Target, the addiction module toxin RelE from the Microgenomates group: MTTISFSKEAKKFLSKLNSADRNKIAKALKKISANPLVGEKLKGEYEGLFKLYAWPYRVIYGFEDTNKIVLVVTIGHRQGVYKK

Starting design, an antibody Fv with heavy and light chains: VH: QVQLVESGGGVVQPGRSLRLSCAASGFTFSNYRMHWVRQAPGKGLEWVAVIKDDGSKKYYTDSVKGRFTISRDNSKNTLYLQMNTLRAEDTAVYYCARGPHYRQIFGRGALDVWGKGTTVTVSS VL: DIQMTQSPSSLSASVGDRVTITCRASQSVYEFLNWYQQKPGKAPKLLIYAADKLQSGVPSRFSGSGSGTDFTLTISSLQPEDFATYYCQQGLLALTTFGGGTKVEIK

Backbone model:
């Protein structure tokens, strides 16, 4: 079974959310646990990590296949990278 | 038993080329990212380049872009660094270093095995 | 690029001392911070990976802590074989970077 581990930053983010928003992220984590390759592969210098949206949040994670471990690297509100 | 052995260092004039090799043994070479790291005399460690396990991606520090090419031959368990247009500032000990297994996350970016290095001296 | 700043650049200490070396990243590297030891004329040796995980074969007097931008390597009781230069290194980006090093000298 896939184990989910969290960075200190990701734990802190989760602790600040209400139950409804935590549930959105929990649903995304269940998808990742069932299939760690479900996320979008990050490119460039972040290669080897994945992104999965749990709108309005995003989960950045890595997967270690040999030990079936997912590390949630960061969780955050959708980045405001769009231009007007 | 895990071992990296660099070769190909020497004394060369500025503008000349050298090709470094790193022979790997004791592990499945094709499963690991591989790095070159250099150290100028009396200075700190400077990362030079990395190549992905399958050779599909390569990254370089800015000072060597366009002059150095990292490559690998997984059938020969060998990492290479082609160094063209050498400058005095490239004088250093060059280390071959093993990065993480392609499936590892906790070891991301860690260099857990190092060769003893090969010395490159660029002088007129 | 992520700049890694180590402090101090050098220190003098006696056998048995507690030694603390710090490393600051110019942006968050999360837990992806590694520590190396290098003795004169030798290749570097990995001590700590993922901020606080001890590499196999490394004595328990070495420990790492921190996450994000601020990290610490601690040697709880300095031994004669620990006089060396120590480097931090961020492992988050493919374009990895080392700190400037901290030389630990015998007093």

The site spans target strands carrying F50, G62 to E64, I69, L71 and V73, an acidic loop from G44 to L49, and a helix beginning at K8 and E9. Heavy CDR-H3 and light CDR-L1 cover the strands, while the other heavy loops and light CDR-L3 meet the acidic loop. Antibody residues are labelled heavy or light and numbered sequentially along each chain; all others are the target's.

Every structure and binding effect here is computed, and none is an experimental measurement. Each variant is built on the running best and compared with it.

What does light F32R do to the starting design?

Prediction: The modelled interaction gets much weaker, and the antibody cannot be placed reliably. Light F32, in CDR-L1, rests against L71 and V73. Arginine probably suits this greasy surface poorly, since its charge needs water or a polar partner.

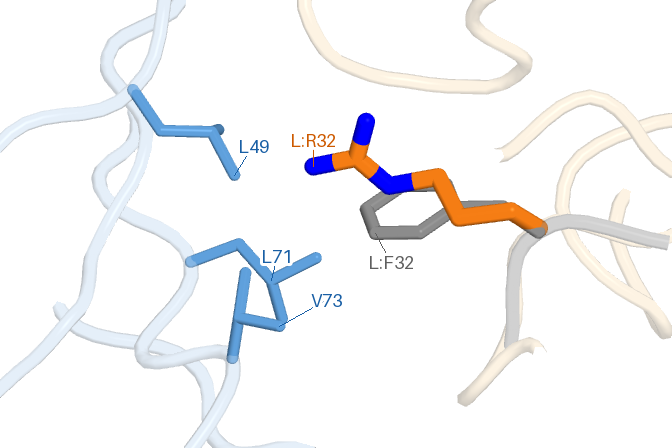
Light F32R near L49, L71 and V73, with the old side chain gray, the new one orange and target residues blue. Each close-up shows one of several predicted models, with close polar atoms joined by dashes; the discussion ignores those that don't recur across predictions.

How do heavy R108S, light L93M and light A94G fare together?

Prediction: Predicted affinity falls sharply, leaving the binding geometry uncertain. Heavy R108 had hydrogen bonded to the E47 backbone and lain against L49, a reach serine lacks. Light L93 and A94 had held E45 and Y46. All three edits affect the acidic loop, so the blame cannot be divided.

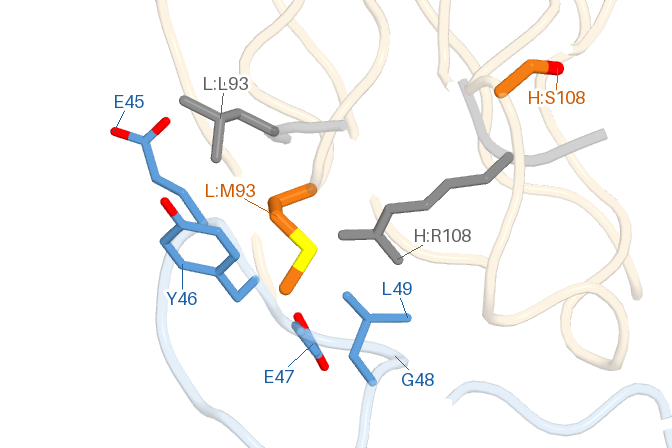
Light L93M and heavy R108S near E45 to L49, with the variant laid onto the earlier pose.

What about heavy R33K and I105V with light Y30L and L95E?

Prediction: The combination is expected to hurt badly, and no dependable complex emerges. The heavy edits keep their chemical class. Light Y30L, however, removes a ring spanning E9, V73 and T74, and light L95E puts an acid beside E45. These are plausible causes, though neither is tested alone.

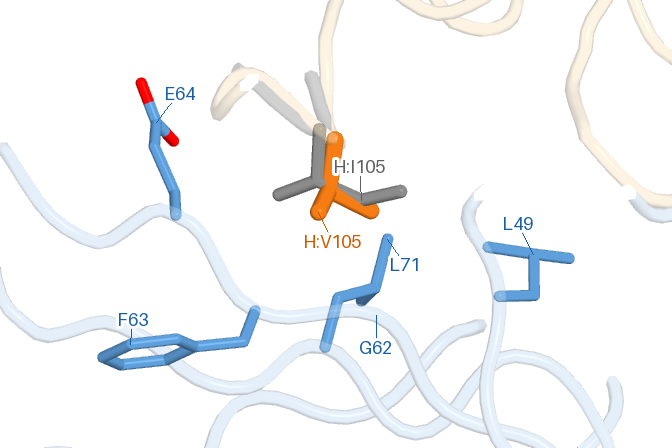
Heavy I105V beside L49, G62, F63, E64 and L71.

What happens with light L93W?

Prediction: The score is about level, and the starting design stays. Tryptophan keeps this CDR-L3 position against E45 and Y46 and adds a hydrogen bond to Y46, while heavy Y59 loses its bond to the G44 backbone. There seems to be room for a large ring, but no net reward.

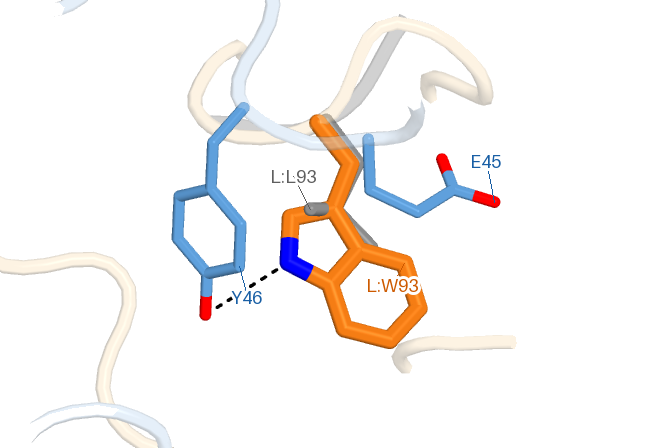
Light L93W beside E45 and Y46.

How does the light chain take Y30N, E31D, F32L and A94D?

Prediction: The predicted effect is strongly negative, with no trustworthy pose. CDR-L1 gives up its rings over L71, V73 and T74 and shortens the glutamate that reached the K8 backbone. Light A94D also brings negative charge toward E45. Lost packing and repulsion could both contribute.

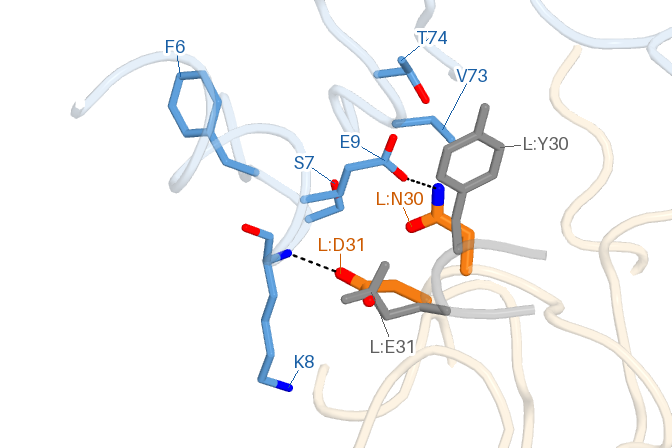
Light Y30N and E31D near S7, K8, E9, V73 and T74.

What comes of heavy R103Y?

Prediction: Predicted affinity rises greatly, making this the running best. The CDR-H3 arginine had only leaned on D65, without a salt bridge. Tyrosine also reaches L37, F50 and F63, and its backbone hydrogen bonds to that of D65. Nearby, heavy I105 gains a backbone bond with F63, and the backbones of heavy I105 and F106 bond to E64. The ring appears to fill a hydrophobic patch and settle the loop along the target's strand.

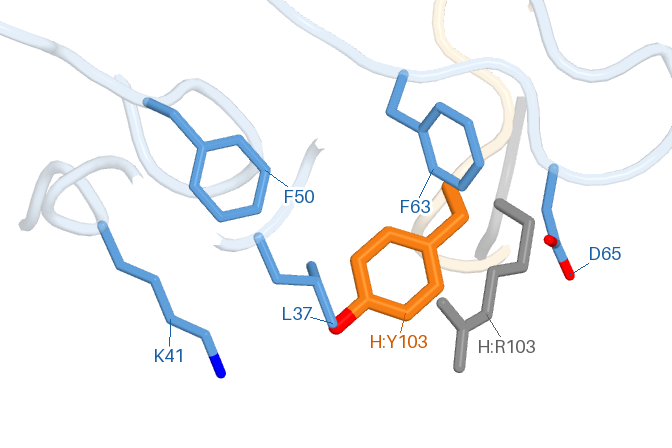
Heavy R103Y among L37, K41, F50, F63 and D65.

Next, what of heavy I105P with light L93Q and A94I?

Prediction: This variant is far inferior by the score. Heavy P105 loses the backbone bonds to F63 and E64, and heavy Y103 slips off L37 and F63. The light edits preserve their contacts, with glutamine adding a bond to Y46. Proline is the likeliest culprit, as it has no backbone NH to offer a strand.

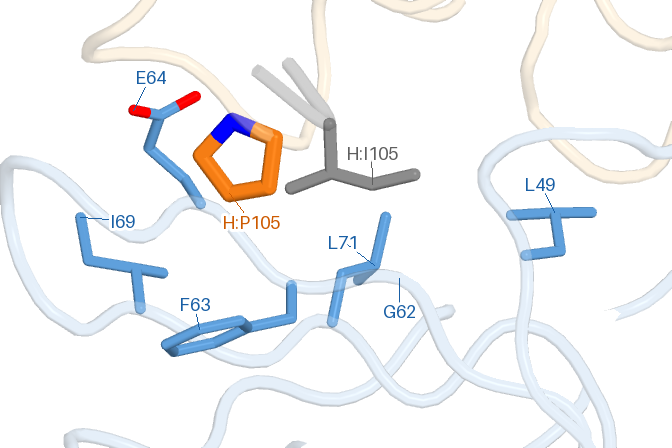
Heavy I105P near G62, F63, E64, I69 and L71.

Where do heavy K57S and I105V plus light L93R and A94P lead?

Prediction: The modelled interaction gets stronger, and all four edits join the running best. Light R93 forms a salt bridge with E45 and a hydrogen bond to Y46. Heavy V105 keeps isoleucine's packing and backbone bonds, heavy K57S gives up only a glancing touch on E47, and heavy Y102 gains contact with K41. Light P94 stays against E45 but loses its hydrogen bonds there. The new charge pair may outweigh that loss, though its share is not isolated.

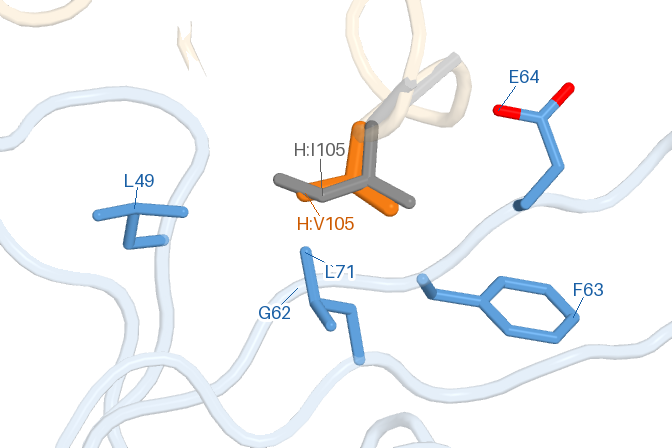
Heavy I105V beside L49, G62, F63, E64 and L71.

What follows from heavy F106N with light Y30S and L92A?

Prediction: The set is expected to hurt considerably. Heavy F106 had covered E64, I69 and L71, and light Y30 had covered E9, V73 and T74. Their small polar replacements merely graze the target, while light position 92 is marginal either way. Uncovering the hydrophobic strand surface probably explains the drop.

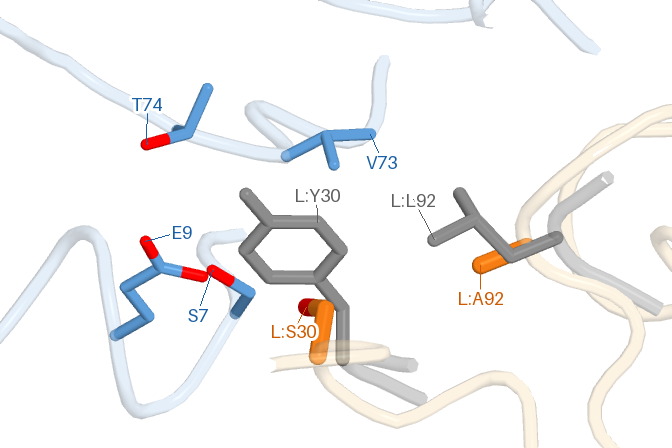
Light Y30S and L92A, with S7, E9, V73 and T74 drawn.

And heavy R33K on its own?

Prediction: Predicted affinity holds roughly steady, and the edit is not kept. Lysine preserves the salt bridge from CDR-H1 to E47, so either positive side chain seems to serve.

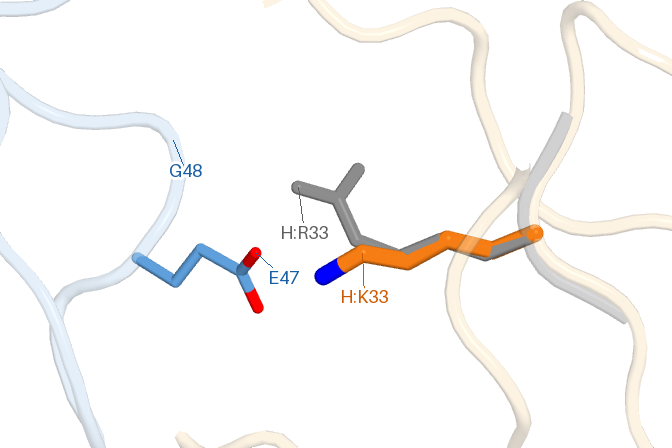
Heavy R33K beside E47 and G48.

How about heavy N31D and H101R with light L95R?

Prediction: The predicted effect is positive, and all three edits are carried forward. Heavy H101 had no lasting contact, whereas the longer, charged arginine makes a salt bridge with D65 and a hydrogen bond to T66. Heavy Y59 also regains the G44 backbone. Heavy D31 and light R95 make no steady contact, so heavy R101 is the likeliest contributor, although the others could act through overall charge or loop shape.

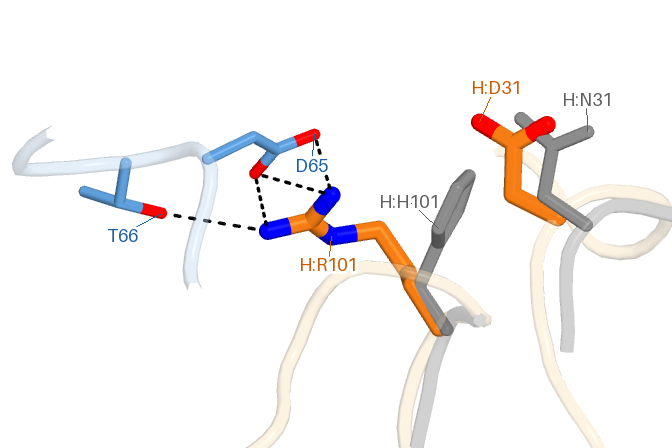
Heavy H101R and N31D, with D65 and T66 drawn.

What is the effect of heavy R108G?

Prediction: The modelled interaction becomes far weaker. Arginine had bonded to the backbones of E45 and E47 and rested on L49, and glycine does none of this. Further along CDR-H3, heavy R101 loses T66, and heavy Y103 loses F63 and its backbone bond with D65. This suggests that heavy R108 braces the whole loop, which a flexible glycine may also loosen.

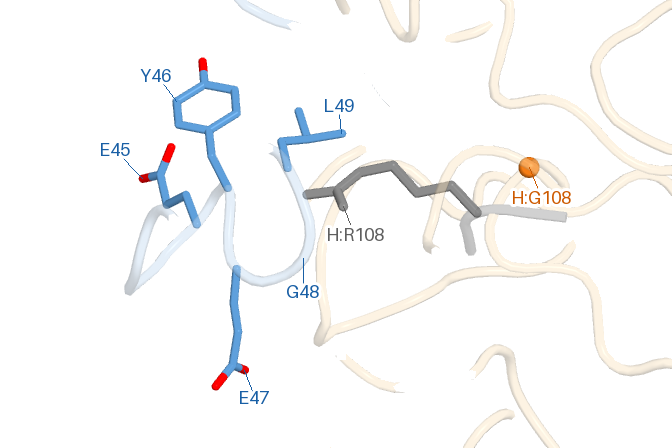
Heavy R108G near E45, Y46, E47, G48 and L49.

What do heavy R101H, V105E and F106W do together?

Prediction: Predicted affinity falls steeply, and the pose becomes unreliable. Histidine takes away the arginine paired with D65, glutamate puts an acid where valine met L71 and E64, and tryptophan enlarges the ring over I69 and L71. A charge in valine's place looks especially costly, but the effects cannot be separated.

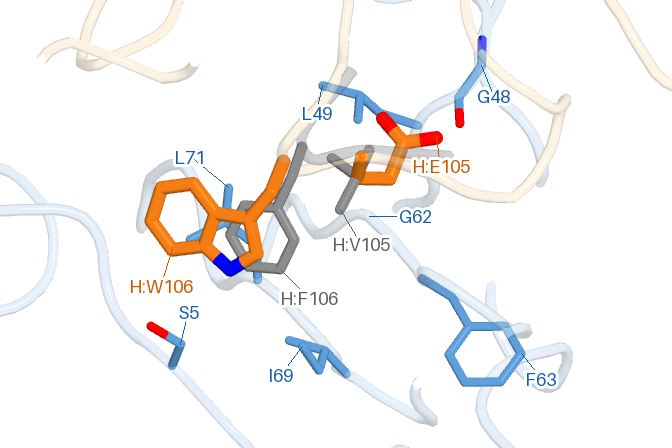
Heavy V105E and F106W near G62, F63, I69 and L71.

How do heavy R33Y and V105I combine with light S28D and F32R?

Prediction: The result is much inferior by the score, with no settled placement. Light F32R, already damaging alone, again removes the ring from L71 and V73, and light S28D turns a hydrogen bond partner of E9 into a like charge. The heavy edits seem milder: heavy R33 now only brushes E47 and G48, and isoleucine fitted position 105 earlier.

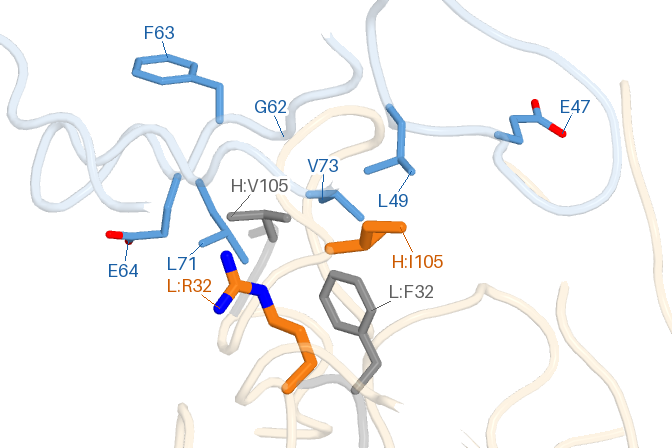
Heavy V105I and light F32R near L49, G62, F63, E64, L71 and V73.

What does heavy Y103H change?

Prediction: The modelled interaction is about as strong, and tyrosine stays. Histidine no longer reaches L37 but retains F50, F63 and the backbone bond with D65. A flat ring seems to matter more here than tyrosine's extra length.

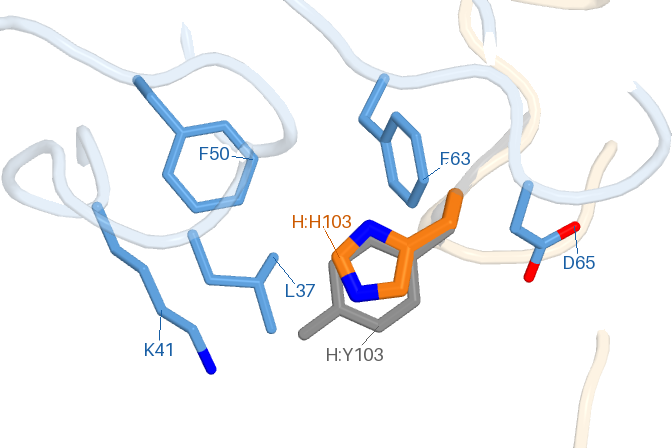
Heavy Y103H among L37, K41, F50, F63 and D65.

And light P94N?

Prediction: The predicted effect is neutral, so proline remains. Asparagine restores the backbone bonds to E45 and adds a bond to the G44 backbone, but light R93 loses its salt bridge with E45. These changes may roughly cancel.

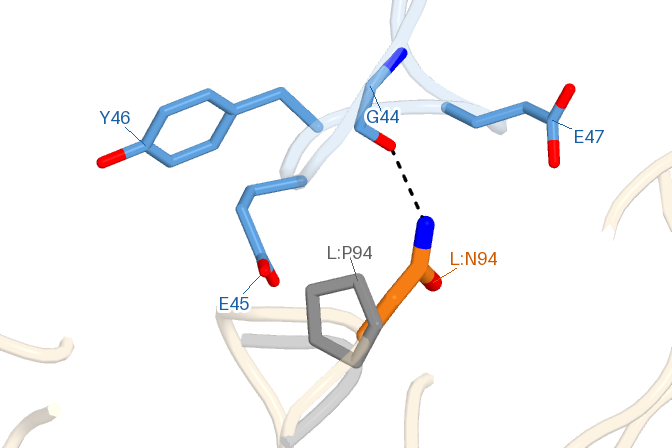
Light P94N beside G44, E45, Y46 and E47.

What if the heavy chain takes R101K, Y103K, G107H and R108N?

Prediction: Predicted affinity falls. Heavy K101 does not hold D65 or T66 despite its charge, and heavy N108 lets go of the acidic loop, as glycine did. Heavy K103 keeps most of tyrosine's contacts but misses F50, while heavy H107, like the glycine before it, just skims E64. Heavy K52 also loses its salt bridge with E47. The missing polar anchors probably account for much of the decline.

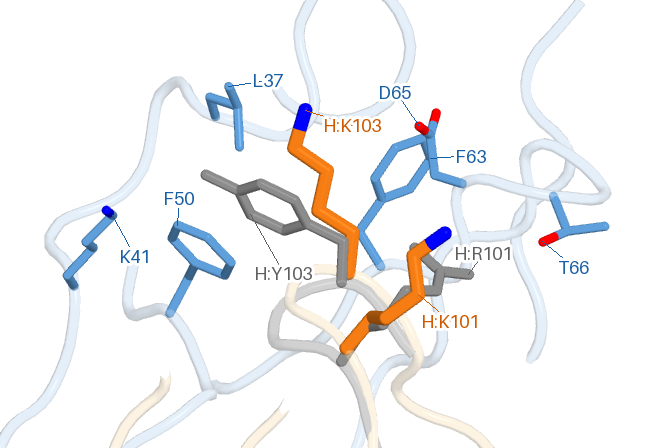
Heavy Y103K and R101K near L37, K41, F50, F63, D65 and T66.

What results from heavy Y102H and R108K with light F32A and R93W?

Prediction: These edits are expected to hurt severely, and no reliable arrangement is found. Light A32 is too small to cover L71 and V73, and light W93 cannot form the salt bridge with E45. Heavy H102 shrinks the ring against K41 and G48, and heavy K108 lacks arginine's broad hydrogen bonding head. No single cause stands out.

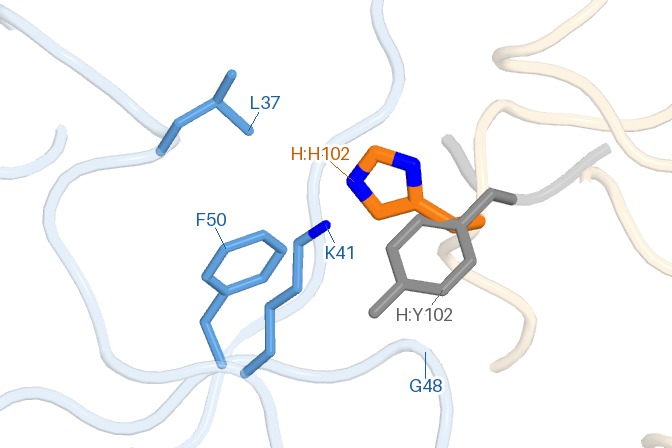
Heavy Y102H near L37, K41, G48 and F50.

The best design overall carries heavy N31D, K57S, H101R, R103Y and I105V with light L93R, A94P and L95R. It is far superior to the start by the score, and its interface is modelled with confidence.

Final design: VH: QVQLVESGGGVVQPGRSLRLSCAASGFTFSDYRMHWVRQAPGKGLEWVAVIKDDGSSKYYTDSVKGRFTISRDNSKNTLYLQMNTLRAEDTAVYYCARGPRYYQVFGRGALDVWGKGTTVTVSS VL: DIQMTQSPSSLSASVGDRVTITCRASQSVYEFLNWYQQKPGKAPKLLIYAADKLQSGVPSRFSGSGSGTDFTLTISSLQPEDFATYYCQQGLRPRTTFGGGTKVEIK

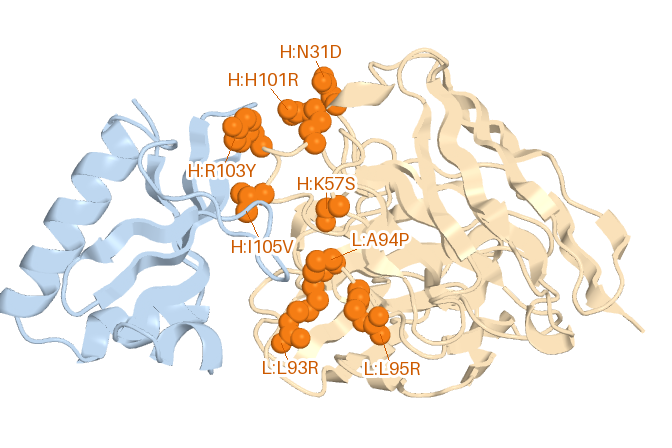
The whole final complex, with the target pale blue, the binder pale orange and side chains that differ from the start as orange spheres.

The predictions favor hydrophobic cover over this target's strands: a ring at heavy 103 against F50 and F63, valine or isoleucine at heavy 105, and the aromatics heavy F106, light Y30 and light F32 across I69, L71 and V73. They also favor a CDR-H3 backbone free to hydrogen bond along F63 to D65.

Around that core, they favor positive side chains facing the target's acidic stretches: heavy R108 on the E45 and E47 backbones, heavy R101 at D65, heavy K52 at E47 and light R93 at E45. Single edits give the firmest support to heavy 103, heavy 108 and light 32, while heavy 33 and light 93 and 94 tolerate some variety.

They disfavor charge at light 32 and glycine at heavy 108. On the less certain evidence of combined edits, they also argue against proline or glutamate at heavy 105, small replacements for the aromatics over the strands, and new acids beside E9 or E45.